Biochemist: The target is a response regulator from Oligoflexus, possibly just one domain of it.

Target sequence: MVTPNKNQGMVHEPKTHAPHADGTQQGPKILLIDDDPVFIAVMKRWAMMEKVQLESYVSLDEMGFIGLFSNYDVAILDYDLGYTTGIEIARCTDALLHHMPIVIVSAKDRSQECADAPTCVKAVLQKSKGYSHILNVATNLCRSNSENRLRELRRMVN

Starting minibinder: LAELQRKAAEALREYPDAPEAEFRRRVEERWPGDPLFYPIVLLYKMARATGGLSLDEKIEKHVFPQ

Modelled complex:
Amino acid sequence: MVTPNKNQGMVHEPKTHAPHADGTQQGPKILLIDDDPVFIAVMKRWAMMEKVQLESYVSLDEMGFIGLFSNYDVAILDYDLGYTTGIEIARCTDALLHHMPIVIVSAKDRSQECADAPTCVKAVLQKSKGYSHILNVATNLCRSNSENRLRELRRMVN
Amino acid sequence: LAELQRKAAEALREYPDAPEAEFRRRVEERWPGDPLFYPIVLLYKMARATGGLSLDEKIEKHVFPQ
């Protein structure tokens, strides 16, 4: 569970005008792992338009195992990642109690392969649904958590 | 994480050439019901996928990037 007050390396857009925000873009931080460079490029363009942070990697090897446990608000994982799959990565993070929401995307229908996915897998989408839809699903998972956390903080401050 | 590195390295040294299905079976037999099962298998697959170095060296690199 991400704590509601993570000000040390992160700037969030405060509804209460917190004056010591350091000016870093505050928005959901999204992990993307997909070996298709066109998919990555288009997703980066949509993320820029939506003002969300997208960190993308073409493989788990490029990111490194430890990178899975960085402070991402949500991950978008391709199902087909060569020697592994997005669901196998999800089972790993779930087993290590890393509570990052995961959206699995795939070119093929992988709903059967993901039927027993851990609860951290919040959606399984085909890429044919479109880049905008995929990003909206991921950001909605982030925004719902952020709004609840901000609502609680505002109640405490005021 | 130290326990994960230890178990992954132990399993990799013991079953260095096992196909994935056999590796999964051996890990489950060795540590039945261990919550680290999926992380161990993932590290094994990462280590096997990267060529050129010994599997032991790859486990260290992937667990503790240098």

Structural biologist: Every structure and binding effect we discuss is a computational prediction, not a measurement.

Biochemist: What does Q66L, at the binder's C-terminus, do?

Structural biologist: Predicted binding is improved. The glutamine has no lasting contact, whereas leucine lies against target F65, plausibly covering more of a hydrophobic surface. Binder P39 also reaches F65, and binder L4 and M46 pick up target L96 and G64, though binder L1 leaves target I66. This mutant becomes the current lead.

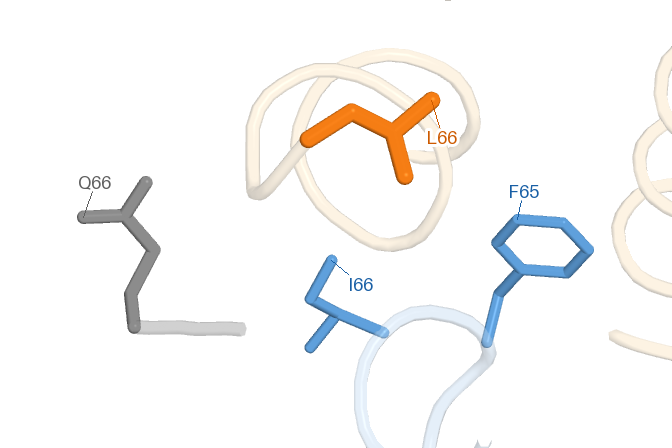
Q66L near target F65 and I66, with the old binder laid onto the new pose, the old side chain gray, the new one orange and target residues blue. Only one of the repeated predictions is pictured each time, with dashes for its possible hydrogen bonds; the description keeps to bonds found in a majority of the models.

Biochemist: What about R24Y in the binder's second helix?

Structural biologist: It is predicted to bind more weakly. The arginine forms a salt bridge with target E88, while tyrosine finds no regular partner. Binder K45 also loses its hydrogen bond to the backbone of target Y83, and binder P39 trades target F65 for A95, so the cause is hard to isolate. We keep R24.

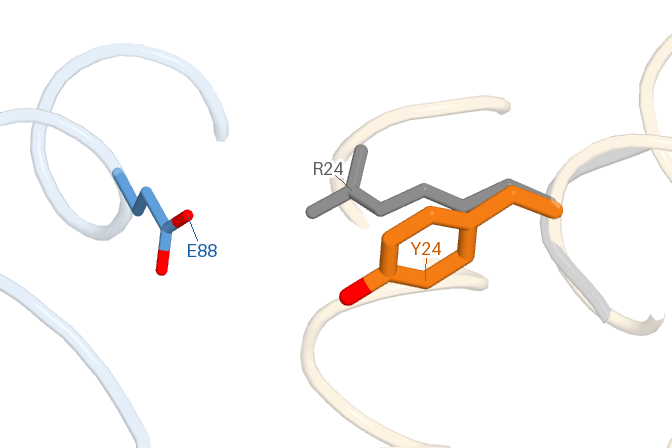
R24Y beside target E88.

Biochemist: And F64S, in the fourth helix?

Structural biologist: Predicted binding is essentially unchanged. Neither side chain engages the target consistently, which may be why losing the ring matters little. The serine is not carried forward.

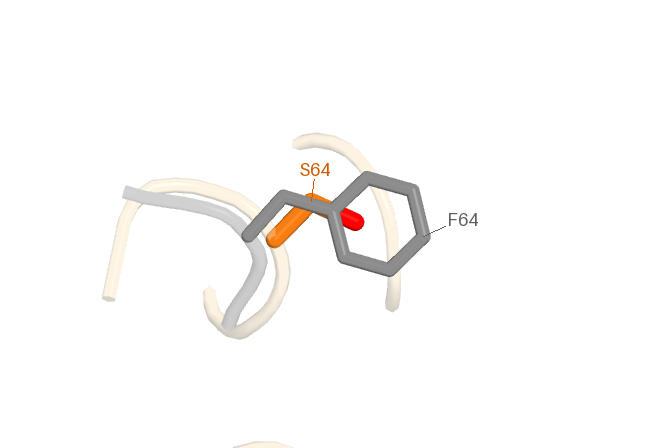
F64S, with no target residue close enough to draw.

Biochemist: How does L43V/K45E fare in the third helix?

Structural biologist: The calculation strongly disfavors it. Valine still touches target F65, as leucine does. Binder K45, however, lies along target Y83, hydrogen-bonds to its backbone and pairs with target E88. Glutamate swaps all that for a hydrogen bond to target T84 and sets a negative charge beside E88. Repulsion is a likely contributor, but this mutant cannot separate the changes, and both are dropped.

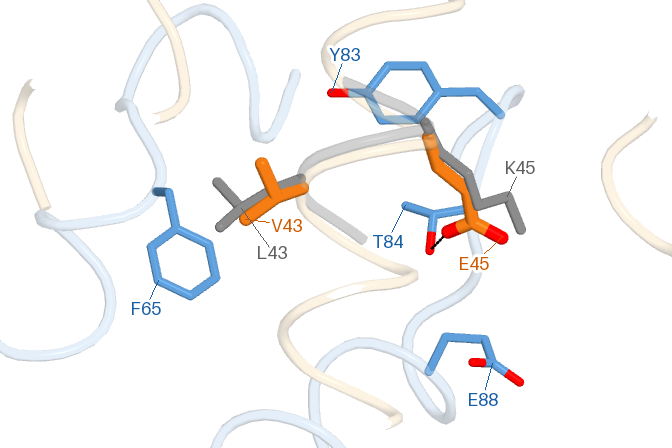
L43V/K45E with target F65, Y83, T84 and E88.

Biochemist: What happens with L42P, in the same helix?

Structural biologist: The predicted effect is strongly negative, and the binder can no longer be placed reliably. Its L42 normally nestles among target L60, F65, T84, I89 and C92. Proline has less reach and lacks the backbone NH that a helix uses for hydrogen bonding, so it may damage both the fit and the helix.

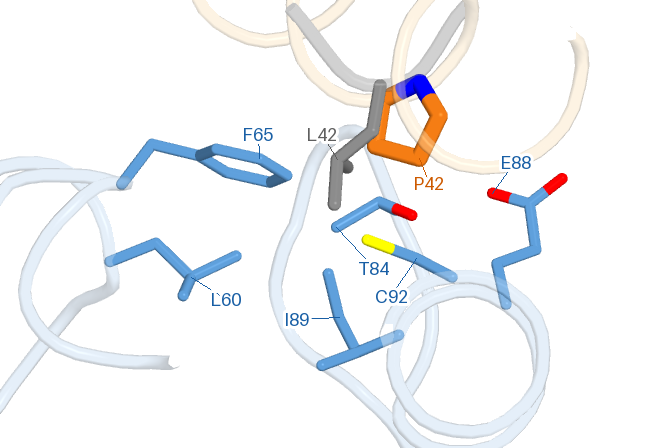
L42P with target L60, F65, T84, E88, I89 and C92.

Biochemist: And L43D, one position along?

Structural biologist: The modelled interaction gets much weaker. Leucine rests on target F65, but aspartate makes no stable contact. Binder L66 also comes away from F65, and binder M46 from target G64. A short, charged side chain probably suits this oily surface poorly, so L43 stays.

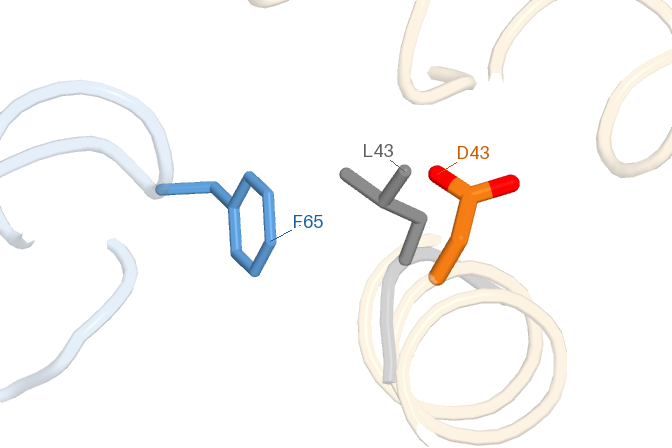
L43D beside target F65.

Biochemist: What does L42F give?

Structural biologist: A large reduction in predicted binding. Phenylalanine touches the same target residues as leucine, while binder P39 shifts from target F65 to A95. The contacts alone hardly explain so big a loss. I would infer that the rigid, bulkier ring fits the pocket badly despite being hydrophobic.

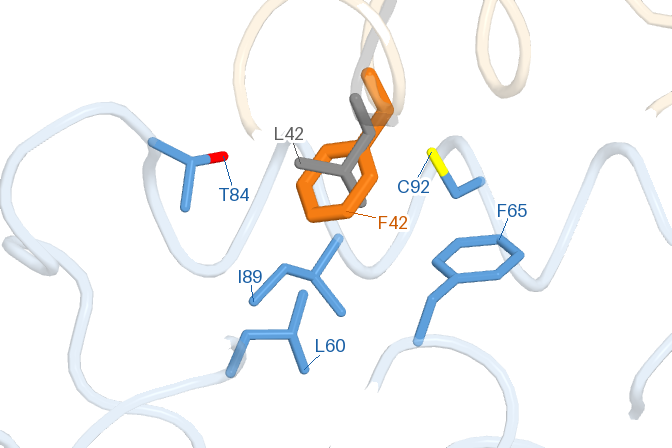
L42F among target L60, F65, T84, I89 and C92.

Biochemist: And L42N at that position?

Structural biologist: This mutant is predicted to bind far more weakly. Asparagine keeps target F65 and C92 and hydrogen-bonds to T84, but loses L60 and I89. Binder L66 also leaves target F65. The hydrogen bond apparently cannot pay for putting an amide in a largely nonpolar pocket. Taken together, the variants suggest that leucine's shape and hydrophobicity both matter, and we retain it.

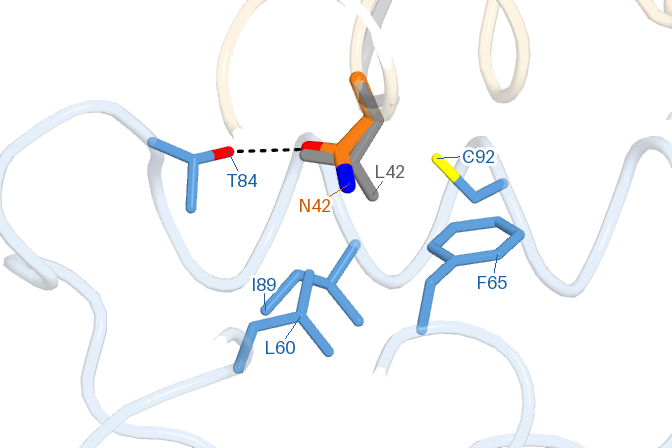
L42N among target L60, F65, T84, I89 and C92.

Biochemist: How about R24Q in the second helix?

Structural biologist: The predicted effect is about neutral. Like tyrosine, glutamine gives up the salt bridge to target E88, and binder K45 again loses its backbone hydrogen bond. Those interactions therefore look dispensable here, and their loss cannot by itself explain R24Y. Perhaps the aromatic ring is harder to accommodate. The current lead keeps its arginine.

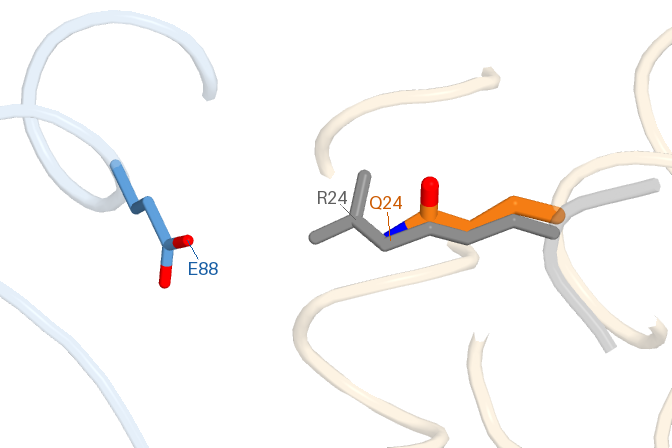
R24Q beside target E88.

Biochemist: What does K45E do alone?

Structural biologist: It is disfavored by the calculation. Again glutamate hydrogen-bonds to target T84, abandons Y83 and faces E88 with a like charge instead of forming a salt bridge. The predicted loss is smaller than for L43V/K45E, which suggests that shortening residue 43 adds a cost, at least in that combination. We keep both original residues.

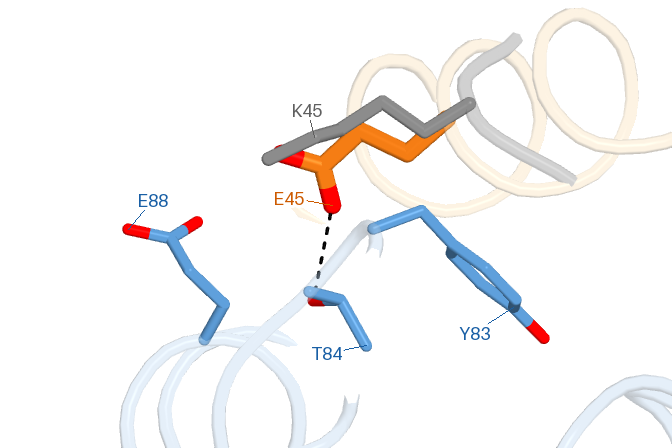
K45E with target Y83, T84 and E88.

Biochemist: What comes of W31Y/L36F?

Structural biologist: The modelled interaction stays about as strong. Binder residue 31, in a loop, has no persistent target contact with either ring. In the third helix, L36 only grazes target L96, whereas phenylalanine settles against it, but binder P39 loses target F65. An added hydrophobic contact need not bring a net gain, and neither change is adopted.

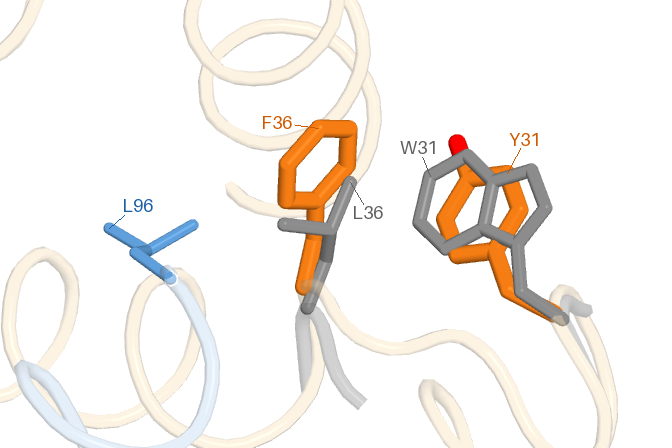
W31Y/L36F with target L96.

Biochemist: And Y38F/L66N?

Structural biologist: Predicted binding is reduced. Binder Y38, in the third helix, contacts target R91 and C92, while phenylalanine keeps only R91. At the terminus, asparagine loses leucine's contact with target F65. That fits the earlier preference for leucine over a polar amide there, although the missing tyrosine hydroxyl could contribute too. Both changes are discarded.

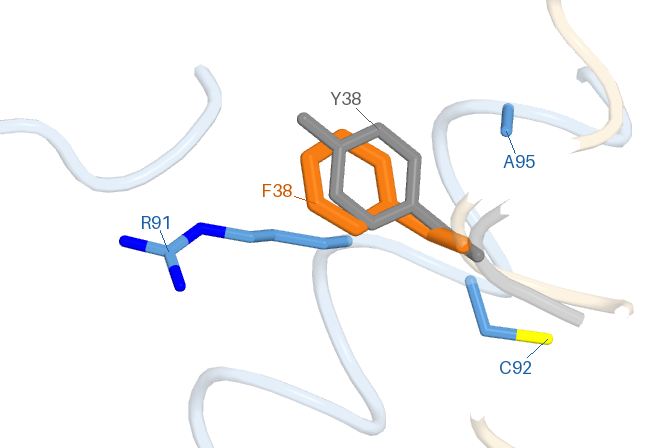
Y38F with target R91, C92 and A95.

Biochemist: What about Y38L/M46D, both in the third helix?

Structural biologist: The calculation disfavors it heavily and finds no dependable placement for the binder. In the current lead, M46 spans target L60, G64, F65 and Y83. Aspartate would bring a charge to that mostly nonpolar patch, while leucine at 38 removes the ring beside target R91 and C92. Either could be damaging, and we keep neither.

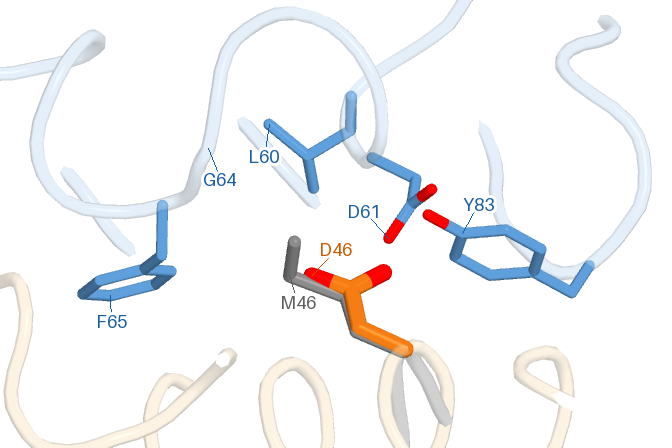
M46D laid onto the earlier design's pose, with target L60, D61, G64, F65 and Y83.

Biochemist: How does K45V compare with the current lead?

Structural biologist: The modelled interaction gets weaker. Valine still touches target Y83 but can provide neither the hydrogen bond to its backbone nor the salt bridge to target E88. Since a neutral replacement also loses ground, lysine seems to contribute something useful beyond avoiding repulsion. It stays.

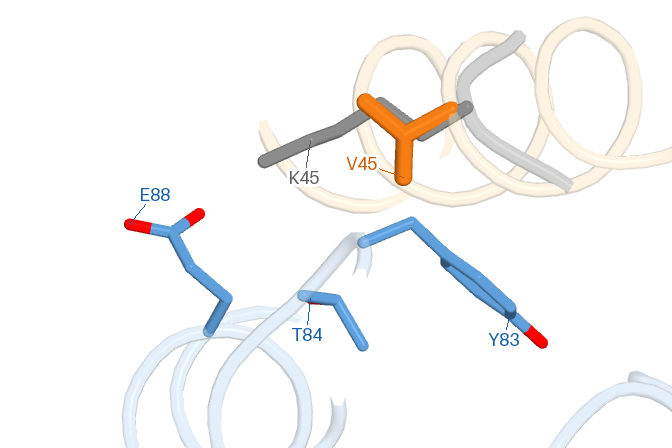
K45V with target Y83, T84 and E88.

Biochemist: What is the effect of A2S/H62Y?

Structural biologist: This pair is favored by the calculation. Binder residue 2, in the N-terminal loop, makes no sustained contact either way. In the fourth helix, tyrosine only brushes target D61, much as histidine does. Binder Y38 gains target A95, but the contacts offer little explanation, and neither change can take the credit alone. Both join the current lead.

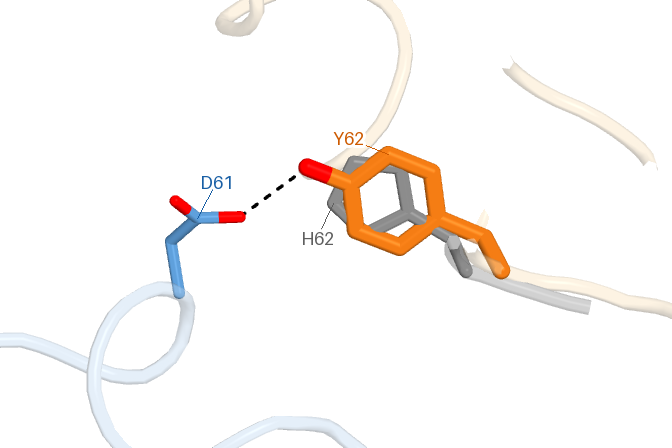
H62Y beside target D61.

Biochemist: From there, what does K45R/Y62V do?

Structural biologist: The predicted effect is negative. Arginine reproduces lysine's interactions with target Y83 and E88, while valine loses the faint contact with target D61. Elsewhere, binder R24 parts from E88 and binder Y38 from target A95, although binder L1 and P65 gain target I66. The cost could come from either change, and both are left behind.

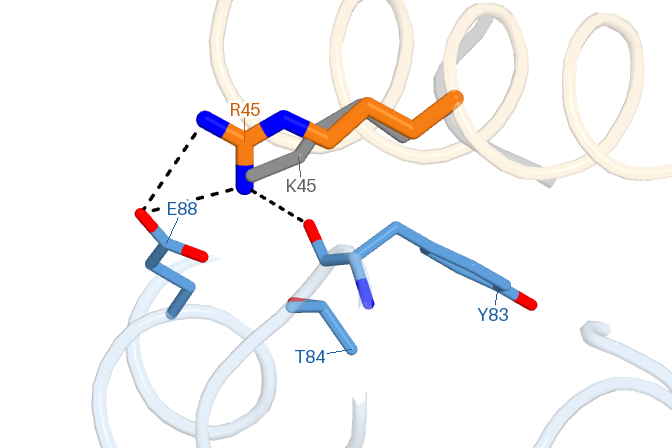
K45R with target Y83, T84 and E88.

Biochemist: And L4F, in the binder's first helix?

Structural biologist: It is predicted to bind more weakly. Both side chains contact target F65 and L96, and nothing else shifts, so the contacts do not explain the result. The larger ring may simply fit less comfortably. We keep L4.

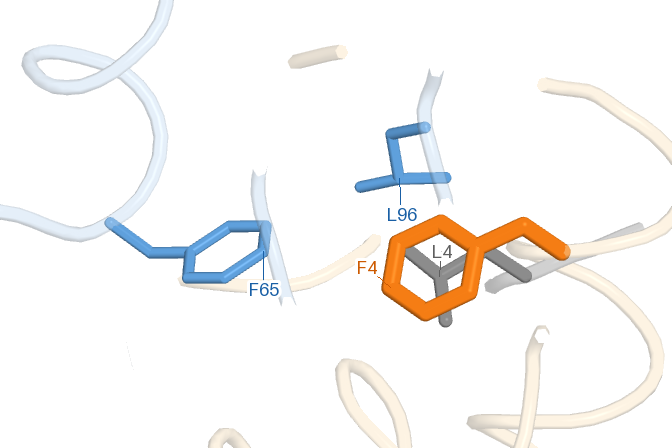
L4F with target F65 and L96.

Biochemist: What happens with P39T/K45R?

Structural biologist: Predicted binding is sharply reduced. Binder P39, early in the third helix, touches target F65, C92 and L96, while threonine retains only F65. Arginine keeps its contact with target Y83 and its salt bridge to E88, but lacks the backbone hydrogen bond. Binder L42 also loses target I89. Poorer seating of the helix is plausible, though neither change appears alone, so I cannot assign the loss. Neither is kept.

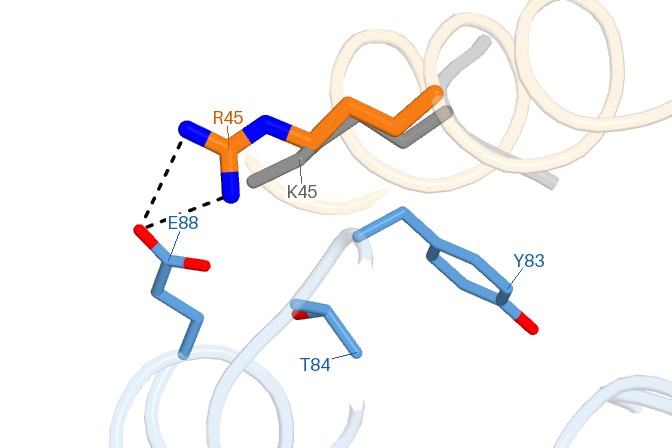
K45R with target Y83, T84 and E88.

Biochemist: What about L1M, at the N-terminus?

Structural biologist: The mutant is predicted to bind more tightly and becomes the current lead. Neither leucine nor methionine holds a lasting target contact here, and binder L4 actually loses target F65, so the contacts leave this gain unexplained.

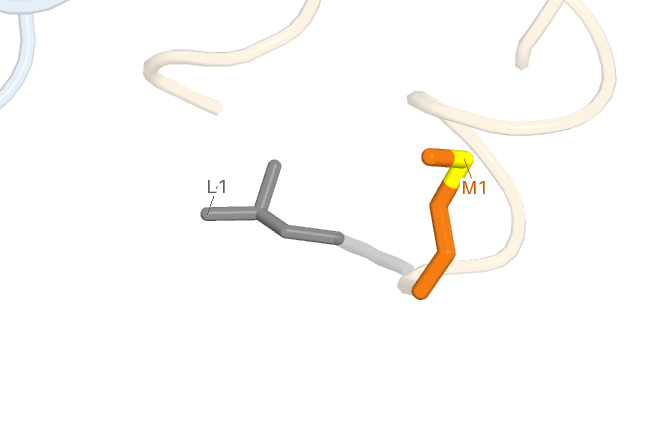
L1M with the old binder laid onto the new pose and no target residue close enough to draw.

Biochemist: Which design comes out best overall?

Structural biologist: The one carrying L1M/A2S/H62Y/Q66L. Its predicted binding is far better than that of the starting design, and its interface is modelled with confidence. In that model, binder Y62 hydrogen-bonds to target D61, and binder P35 touches target A95.

Final sequence: MSELQRKAAEALREYPDAPEAEFRRRVEERWPGDPLFYPIVLLYKMARATGGLSLDEKIEKYVFPL

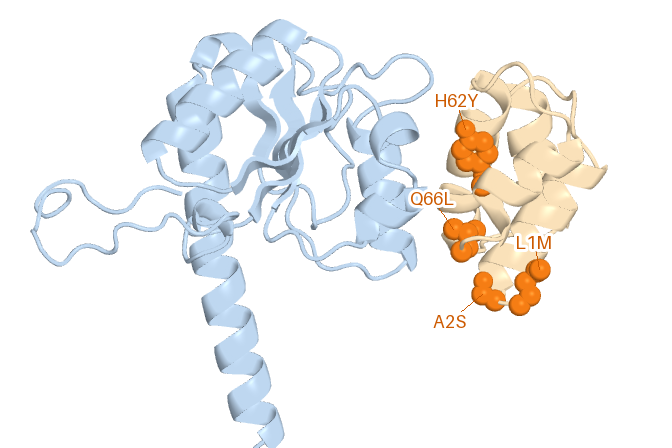
The whole final complex, with the target pale blue, the binder pale orange and side chains that differ from the start as orange spheres.

Biochemist: So what does this target want from a binder?

Structural biologist: The predictions favor a hydrophobic helical face, supplied here by the binder's third helix. Leucine at 42 fits among target L60, F65, T84, I89 and C92, and leucine at 43 covers F65. Binder M46 contacts target L60, F65 and Y83, while binder Y38 and P39 cover target R91, C92, A95 and L96. These last binder residues look worth preserving, though the evidence comes only from paired changes.

Beside that face, the calculations prefer lysine at binder 45, whose long chain lies along target Y83 and whose charge complements E88. Binder R24's salt bridge appears optional. At the edges, they favor leucine at 66 against target F65 and leucine over phenylalanine at 4. M1 and the S2/Y62 pair are favored too, for less clear reasons.

The predictions argue against proline, phenylalanine or asparagine at binder 42, aspartate at 43, glutamate or valine at 45, and tyrosine at 24. Overall, they favor well-fitting nonpolar side chains around target F65 over added bulk, with a positive charge facing target E88.